Student: What is the target, and where is the site?

Tutor: It is the GST C-terminal domain of DHAR1, a glutathione S-transferase from Arabidopsis thaliana. The site is a helical surface mixing acidic and hydrophobic side chains, with adjoining loops.

Student: The target sequence is: YPDPPLKTPAEFASVGSNIFGTFGTFLKSKDSNDGSEHALLVELEALENHLKSHDGPFIAGERVSAVDLSLAPKLYHLQVALGHFKSWSVPESFPHVHNYMKTLFSLDSFEKTKTEEKYVISGWAPKVNP

The starting antibody Fv is: VH: QVQLQESGPGLVKPSETLSLTCTVSGFSISGFDWHWVRQAPGKGLEWLGVITNTGNTYYNTPFTSRLTISVDTSKNQFSLKLSSVTAADTAVYYCARSDLTEIDHWGQGTLVTVSS VL: EIVLTQSPDFQSVTPKEKVTITCRASQSVSNRVHWYQQKPDQSPKLLIKHTSELVSGIPSRFSGSGSGTDFTLTINSLEAEDAATYYCQQYQKFPYTFGQGTKLEIK

Structure prediction before any mutation:
């Protein structure tokens, strides 16, 4: 019978915690020079550096934990919404983030519960164009 | 080996436009962010602005109305134009590269004097 | 704009001594500080990135630490070649800003 996900060790619990907020600010931005993209890129770089310097494929090691499950839907919304509304994707200079997203989105538990892309887009549309 | 070289006139008259070019050799200009930083004689470093690998520009607050940074990928160059210069704009001007945030390559710097 | 204030402005030091340079930000910059070295008549050189990551090729006597508003560059056993001006730089947000610099001279 499937076990619940492992608790994240305290030292890793906040990894990536600012990504969703900076994503939302950038997504809603109407001014390409307001610094919102840069703010998101700095948060993604911090995630990239964590993944590069720690054995993976997950934030705390070989097994998925609570922080990964928190990040999976956030990174999925980021990929879909920024792709659609901004024609934007995570830079190729962040290969560990790309691989991490691929791993997360391939998890069976994520595949069973993820929202279809069209509904992600329609859900964000009122916030992008209120 | 990445190498950055500033070029342009070393003397500019007040009220005119200071124009500098940075030539990048040993590496393609695409894929990185490109900065201008200056240093008045005997003073510290002052960040002027950046053009990102996606073409966005960010300028330091005092320069937003006077500064233009642009890229010419066909020549592997980026440039600075600073309009309406005064003696306060006399400085060594550095072009520089970053991989997002850390400025890891610097040109030799070129002194520009603003004088009548 | 985030103002970075370095201390001291100037220090005359003896080789082999431990040297500490501080950088205080006017608001939190998390861990988003880089350190640069500029020798006389030379371009700046990146020493430490992301507060504490030593750049490849930089001697291990250099180290960095800090978070929030308070950051430190340490030279554990000063060498004569370390005579230079040192700058901190924040990248938390645009505009990027530098500290005013700390000049080290050898006694």
């Amino acid at each position: 019978y499937p076990d619940p996900p492992l608790k994240t060790p305290a030292e890793f619990a906040s990894v990536g915690s600012n990504i969703f907020g900076t994503f939302g600010t950038f997504l809603k931005s109407k001014d390409s020079n307001d610094g919102s993209e840069h703010a998101l890129l700095v948060e993604l770089e911090a995630l990239e550096n964590h993944l590069k310097s720690h054995d993976g494929p997950f934030i705390a090691g070989e097994r998925v934990s609570a922080v990964d499950l928190s990040l999976a839907p956030k990174l999925y919304h980021l990929q879909v919404a920024l792709g659609h509304f901004k024609s934007w994707s995570v830079p190729e200079s962040f290969p560990h983030v790309h691989n991490y997203m691929k791993t997360l989105f391939s998890l069976d538990s994520f595949e069973k519960t993820k929202t279809e892309e069209k509904y992600v887009i329609s859900g964000w549309a009122p916030k992008v164009n209120p | 080996q990445v190498q950055l070289q500033e070029s342009g006139p070393g003397l500019v008259k007040p009220s005119e436009t200071l124009s500098l070019t940075c030539t990048v050799s040993g590496f393609s200009i695409s894929g990185f962010d490109w900065h201008w930083v200056r240093q008045a004689p005997g003073k510290g470093l002052e960040w002027l602005g950046v053009i990102t690998n996606t073409g966005n520009t960010y300028y330091n607050t005092p320069f937003t109305s006077r500064l233009t940074i642009s890229v010419d990928t066909s020549k592997n160059q980026f440039s600075l134009k600073l309009s309406s210069v005064t003696a306060a704009d006399t400085a060594v001007y550095y072009c520089a590269r970053s991989d997002l945030t850390e400025i890891d390559h610097w040109g030799q710097g070129t002194l520009v004097t603003v004088s009548s | 704009e985030i103002v970075l204030t370095q201390s001291p402005d100037f220090q005359s030091v003896t080789p082999k001594e431990k040297v500490t340079i501080t950088c205080r930000a006017s608001q939190s910059v998390s861990n988003r500080v880089h350190w640069y070295q500029q020798k006389p008549d030379q371009s700046p050189k990146l020493l430490i990135k992301h507060t504490s990551e030593l750049v490849s090729g930089i001697p291990s006597r250099f180290s960095g630490s800090g978070s929030g508003t308070d950051f430190t560059l340490t030279i554990n056993s000063l060498e004569a070649e370390d005579a230079a001006t040192y700058y901190c730089q924040q990248y938390q947000k645009f505009p990027y800003t530098f500290g005013q610099g700390t000049k080290l001279e050898i006694k």

How should I read the comparisons?

Tutor: Every structure and binding effect here is computed rather than measured. Each variant is compared with the reference, the best design so far. HC and LC mark the binder's heavy and light chains, each numbered sequentially rather than by an antibody scheme.

Student: LC Tyr91 rests against target Val42. If LC Tyr91Phe were the only difference, would binding remain the same?

Tutor: Yes, it is predicted to stay about the same, so the reference stands. Phenylalanine still meets Val42, suggesting that the hydroxyl is dispensable in this setting.

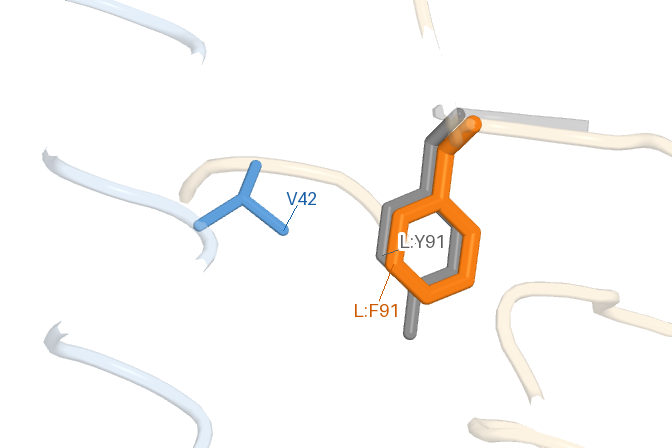
LC Tyr91Phe beside target Val42, with the old side chain gray, the new one orange and the target blue. The close-ups each come from a single predicted structure, whose polar contacts are dashed; a bond that most other predictions lack is treated as absent in the text.

Student: HC Ile103, in CDR-H3, makes no consistent target contact. How do you rate HC Ile103Leu?

Tutor: Beneficial, by prediction, and it becomes the reference. Leucine makes no consistent contact either. A hydrogen bond appears from the HC Thr57 backbone to target Asn33, but the contacts offer no clear explanation.

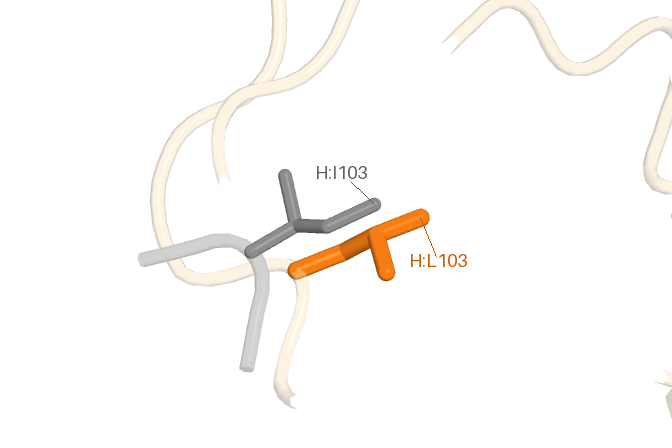
HC Ile103Leu, with no target residue near enough to draw.

Student: HC Leu100 lies against target Leu41, Val42 and Glu45. Would HC Leu100Tyr leave binding unaffected?

Tutor: No, predicted binding drops sharply, so leucine stays. The variant cannot be placed reliably on the target. Perhaps this partly hydrophobic patch tolerates either the ring or its hydroxyl poorly.

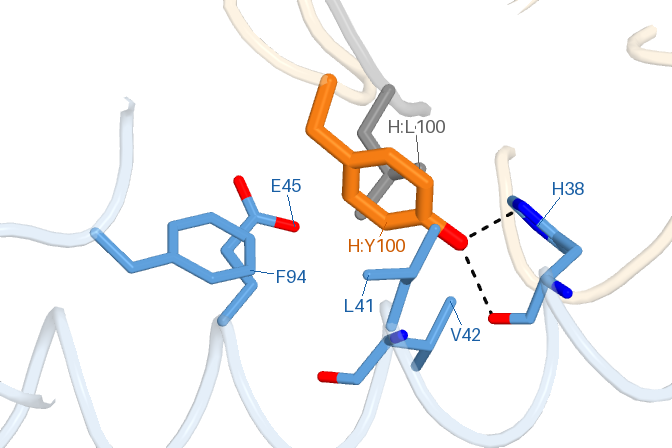
HC Leu100Tyr with target His38, Leu41, Val42, Glu45 and Phe94.

Student: LC Arg32, in CDR-L1, touches target Val42 and forms a salt bridge with Glu43. Does LC Arg32Lys reduce the hold?

Tutor: No, the modelled hold is essentially unaffected, and the reference keeps arginine. Lysine preserves both interactions, probably because it also carries a positive charge on a long side chain.

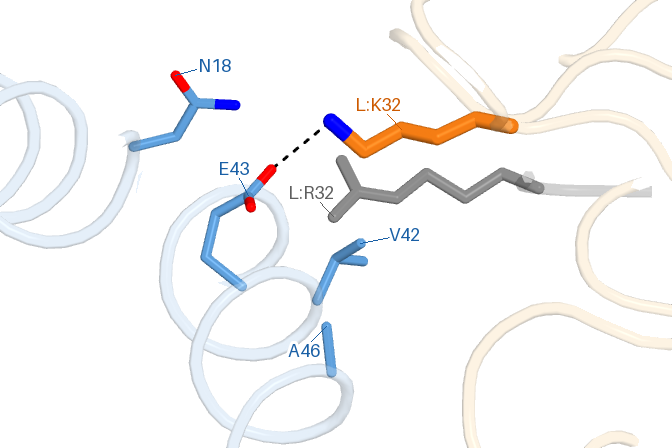
LC Arg32Lys with target Asn18, Val42, Glu43 and Ala46.

Student: If LC Arg32Leu alone replaced that arginine against target Val42 and Glu43, would binding remain the same?

Tutor: No, it is expected to decrease greatly, so arginine stays. No dependable binding arrangement emerges. Leucine cannot form the salt bridge, which may be the reason.

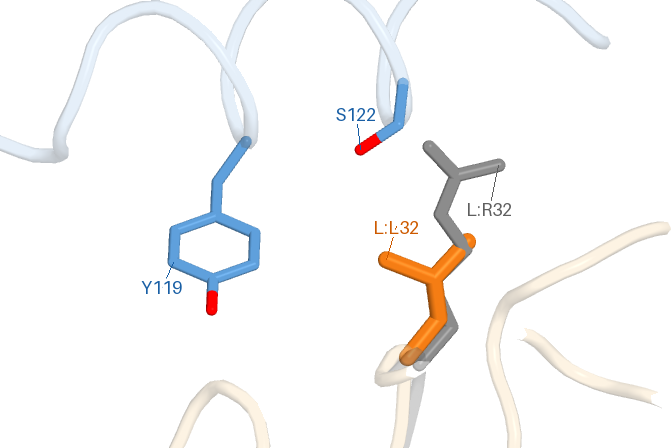
LC Arg32Leu, with the old binder overlaid on the new pose, near target Tyr119 and Ser122.

Student: Back at the leucine touching target Leu41, Val42 and Glu45, rate HC Leu100Phe.

Tutor: Beneficial, the predictions say, and it joins HC Ile103Leu in the reference. The ring keeps those contacts and reaches target His38 and Phe94. Elsewhere, LC Arg32 gains a hydrogen bond to the target Val42 backbone. Phenylalanine seems to fill the patch better, which points to the hydroxyl as tyrosine's problem.

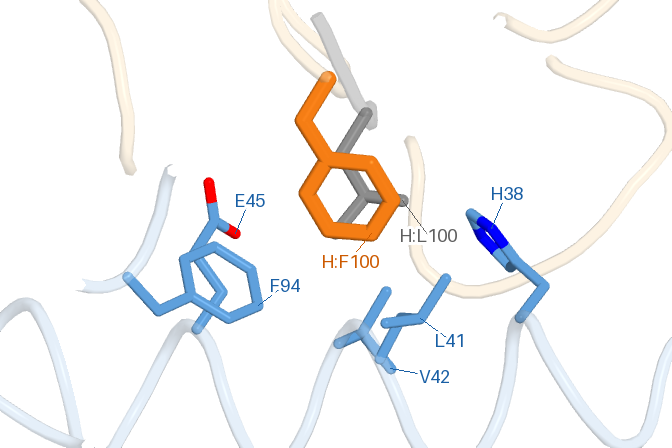
HC Leu100Phe among target His38, Leu41, Val42, Glu45 and Phe94.

Student: LC Arg32 now has that backbone bond alongside its earlier contacts. Is it true that LC Arg32Lys would leave binding unaffected here?

Tutor: No, this time computed binding falls steeply, and arginine is retained. Lysine keeps the Val42 contact and Glu43 salt bridge but lacks the backbone bond. HC Phe100 also loses target Phe94, and HC Asn56 loses target Glu37. Charge alone apparently no longer suffices: a substitution's effect can depend on its background.

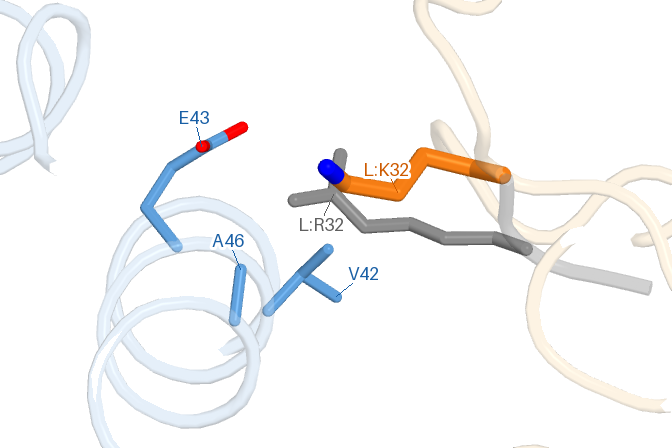
LC Arg32Lys beside target Val42, Glu43 and Ala46.

Student: HC Phe100 spans target His38, Leu41, Val42, Glu45 and Phe94. Does HC Phe100Ala weaken the hold?

Tutor: Yes, the predicted hold is much reduced, so phenylalanine remains. The complex has no trustworthy geometry, presumably because a methyl group leaves most of that patch uncovered.

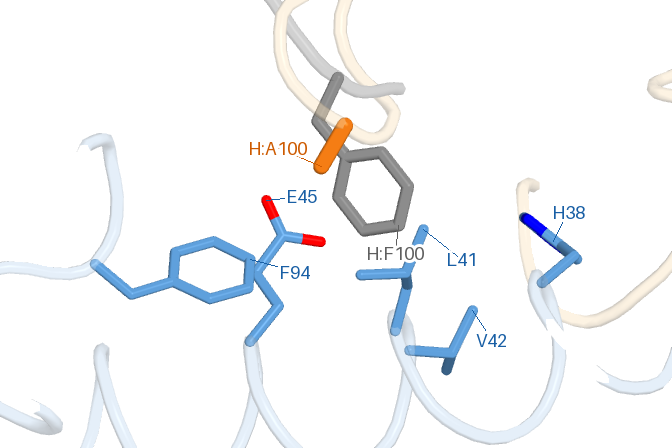
HC Phe100Ala with target His38, Leu41, Val42, Glu45 and Phe94.

Student: HC Thr101 only grazes target His38 and Glu45. With HC Thr101Asn as the sole change, would binding stay the same?

Tutor: Yes, roughly the same in the predictions, and the reference is unchanged. Asparagine hydrogen-bonds to Glu45, but that may merely repay the cost of displacing water.

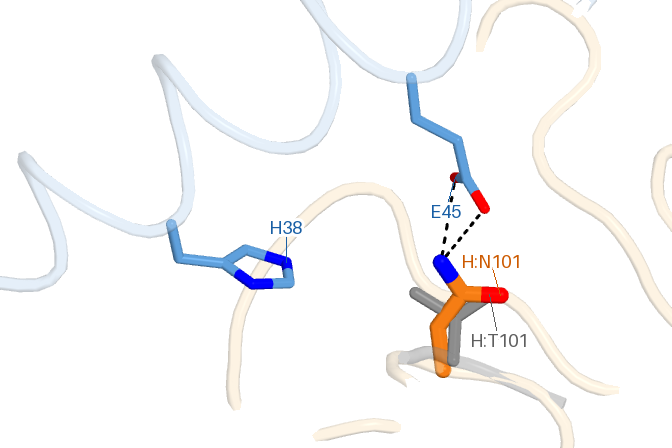
HC Thr101Asn near target His38 and Glu45.

Student: LC Arg32 still engages target Val42 and Glu43. How does LC Arg32Pro rate?

Tutor: Harmful, as modelled, so it is not kept. Proline makes no lasting target contact. LC Ser30 and LC Asn31 pick up target Glu43 and Val42 respectively, but these neutral neighbours seem unable to replace arginine fully.

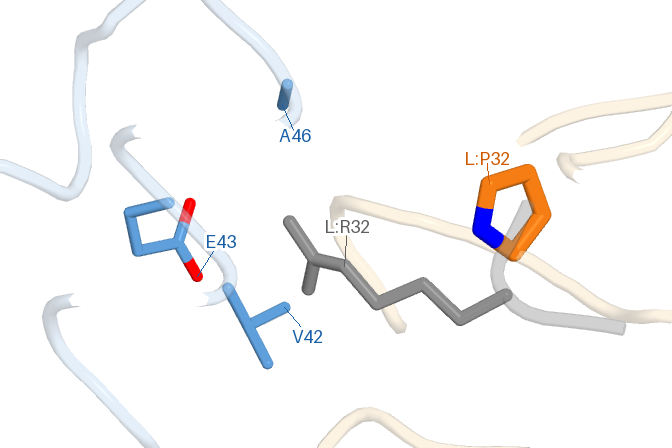
LC Arg32Pro with target Val42, Glu43 and Ala46.

Student: LC His50, in CDR-L2, just brushes target Glu45 and Asn49. Would LC His50Arg leave binding unaffected?

Tutor: No, binding is predicted to rise, and this variant becomes the reference. Arginine forms a salt bridge with Glu45 and lies along Asn49, while HC Glu102 no longer sits close to the like-charged target Glu45. Longer reach and a positive charge probably suit this acidic spot.

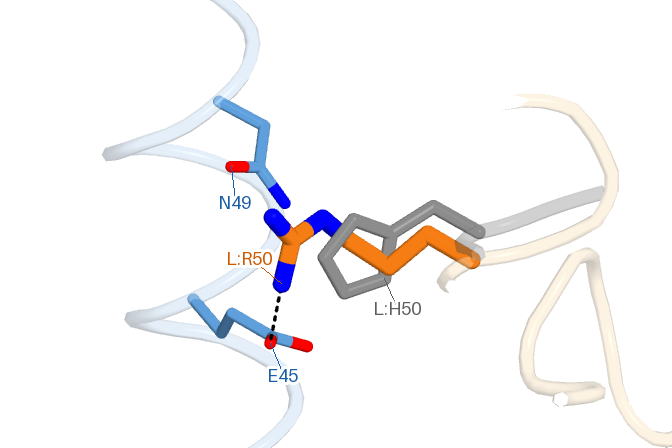
LC His50Arg beside target Glu45 and Asn49.

Student: Does LC Arg32Tyr, replacing the arginine on target Val42 and Glu43, loosen the hold?

Tutor: Yes, the computed hold is reduced, so arginine stays. Tyrosine touches target Val42, Glu43 and Ala46 and hydrogen-bonds to Glu43. That likely cannot make up for the missing salt bridge and backbone bond.

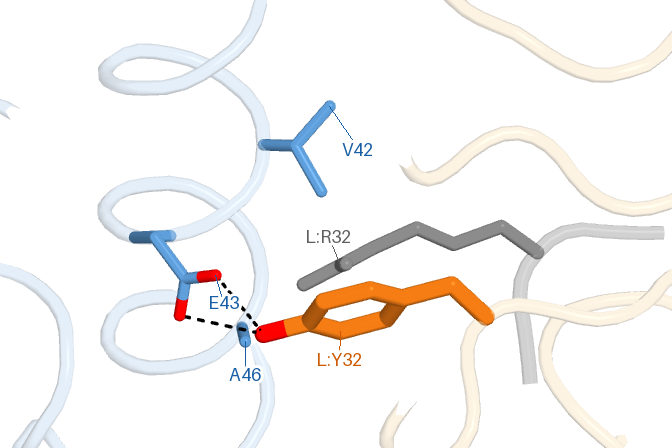
LC Arg32Tyr with target Val42, Glu43 and Ala46.

Student: HC Phe100 still covers target His38, Leu41, Val42, Glu45 and Phe94. If HC Phe100Ile were the only difference, would binding remain the same?

Tutor: No, a large decrease is predicted, and the reference stands. Isoleucine reaches only target Leu41 and Phe94, and LC Arg32 and LC Tyr91 lose contacts too. Hydrophobicity alone seems insufficient; a shorter, beta-branched side chain probably has an unsuitable shape.

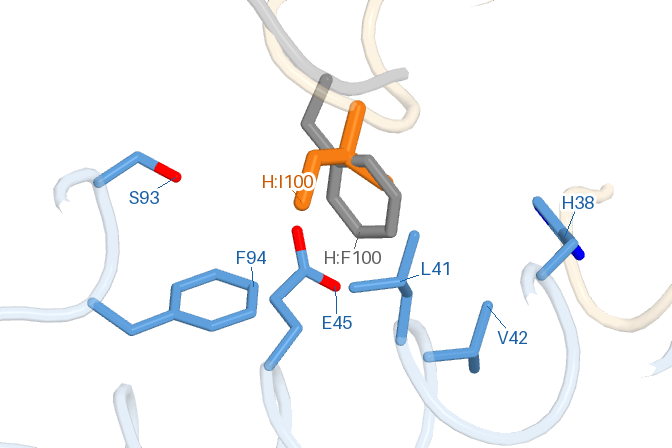
HC Phe100Ile among target His38, Leu41, Val42, Glu45 and Phe94.

Student: LC Tyr91, in CDR-L3, now touches target Val42 and hydrogen-bonds to Glu45 and, through its own backbone, to His38. Rate LC Tyr91Asn.

Tutor: Very harmful, by prediction, so tyrosine is kept. No convincing placement emerges. Since phenylalanine is tolerated in the starting design, losing the ring is a plausible cause.

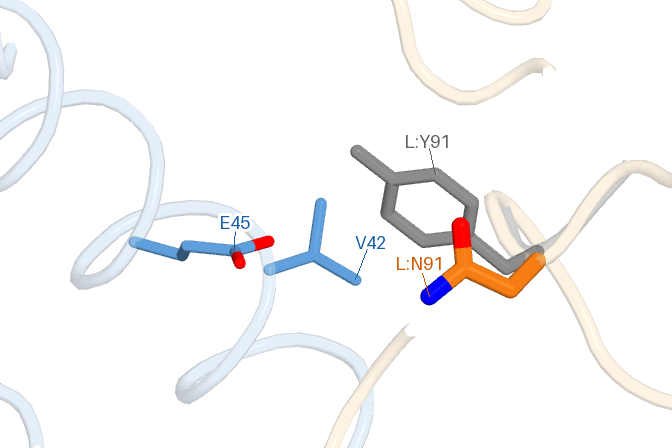
LC Tyr91Asn near target Val42 and Glu45.

Student: Which design is best overall?

Tutor: The one carrying HC Ile103Leu + HC Leu100Phe + LC His50Arg. It is predicted to bind far better than the start, with a confidently modelled interface. Its sequence is: VH: QVQLQESGPGLVKPSETLSLTCTVSGFSISGFDWHWVRQAPGKGLEWLGVITNTGNTYYNTPFTSRLTISVDTSKNQFSLKLSSVTAADTAVYYCARSDFTELDHWGQGTLVTVSS VL: EIVLTQSPDFQSVTPKEKVTITCRASQSVSNRVHWYQQKPDQSPKLLIKRTSELVSGIPSRFSGSGSGTDFTLTINSLEAEDAATYYCQQYQKFPYTFGQGTKLEIK

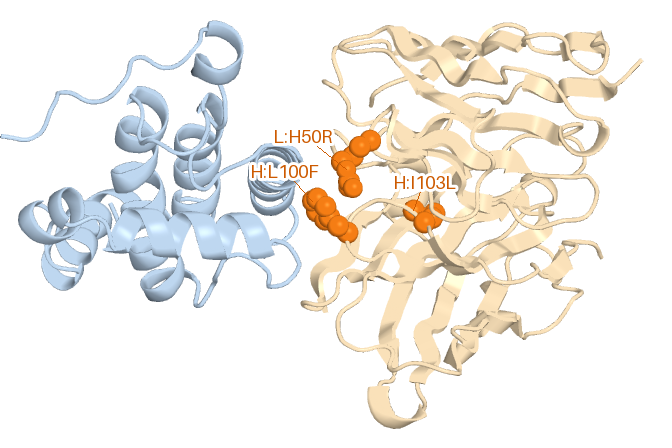
The whole final complex, with the target pale blue, the binder pale orange and the substituted side chains as orange spheres.

Student: What does this target want from a binder?

Tutor: The predictions favor an aromatic centre with positive charges beside it. Phenylalanine at HC 100 covers the patch around target Leu41 and Val42, supported by a ring at LC 91. Arginines at LC 32 and LC 50 pair with target Glu43 and Glu45 respectively, and leucine at HC 103 seems to help indirectly.

HC Asn56 meets target Glu37, HC Tyr58 meets target Ser32 and Asn33, and LC Phe94 and LC Tyr96 rest against target His38, though no substitution tests these positions.

The predictions argue against alanine, isoleucine or tyrosine at HC 100, asparagine at LC 91, and leucine, proline or tyrosine at LC 32, where even lysine falls short once HC Phe100 is present.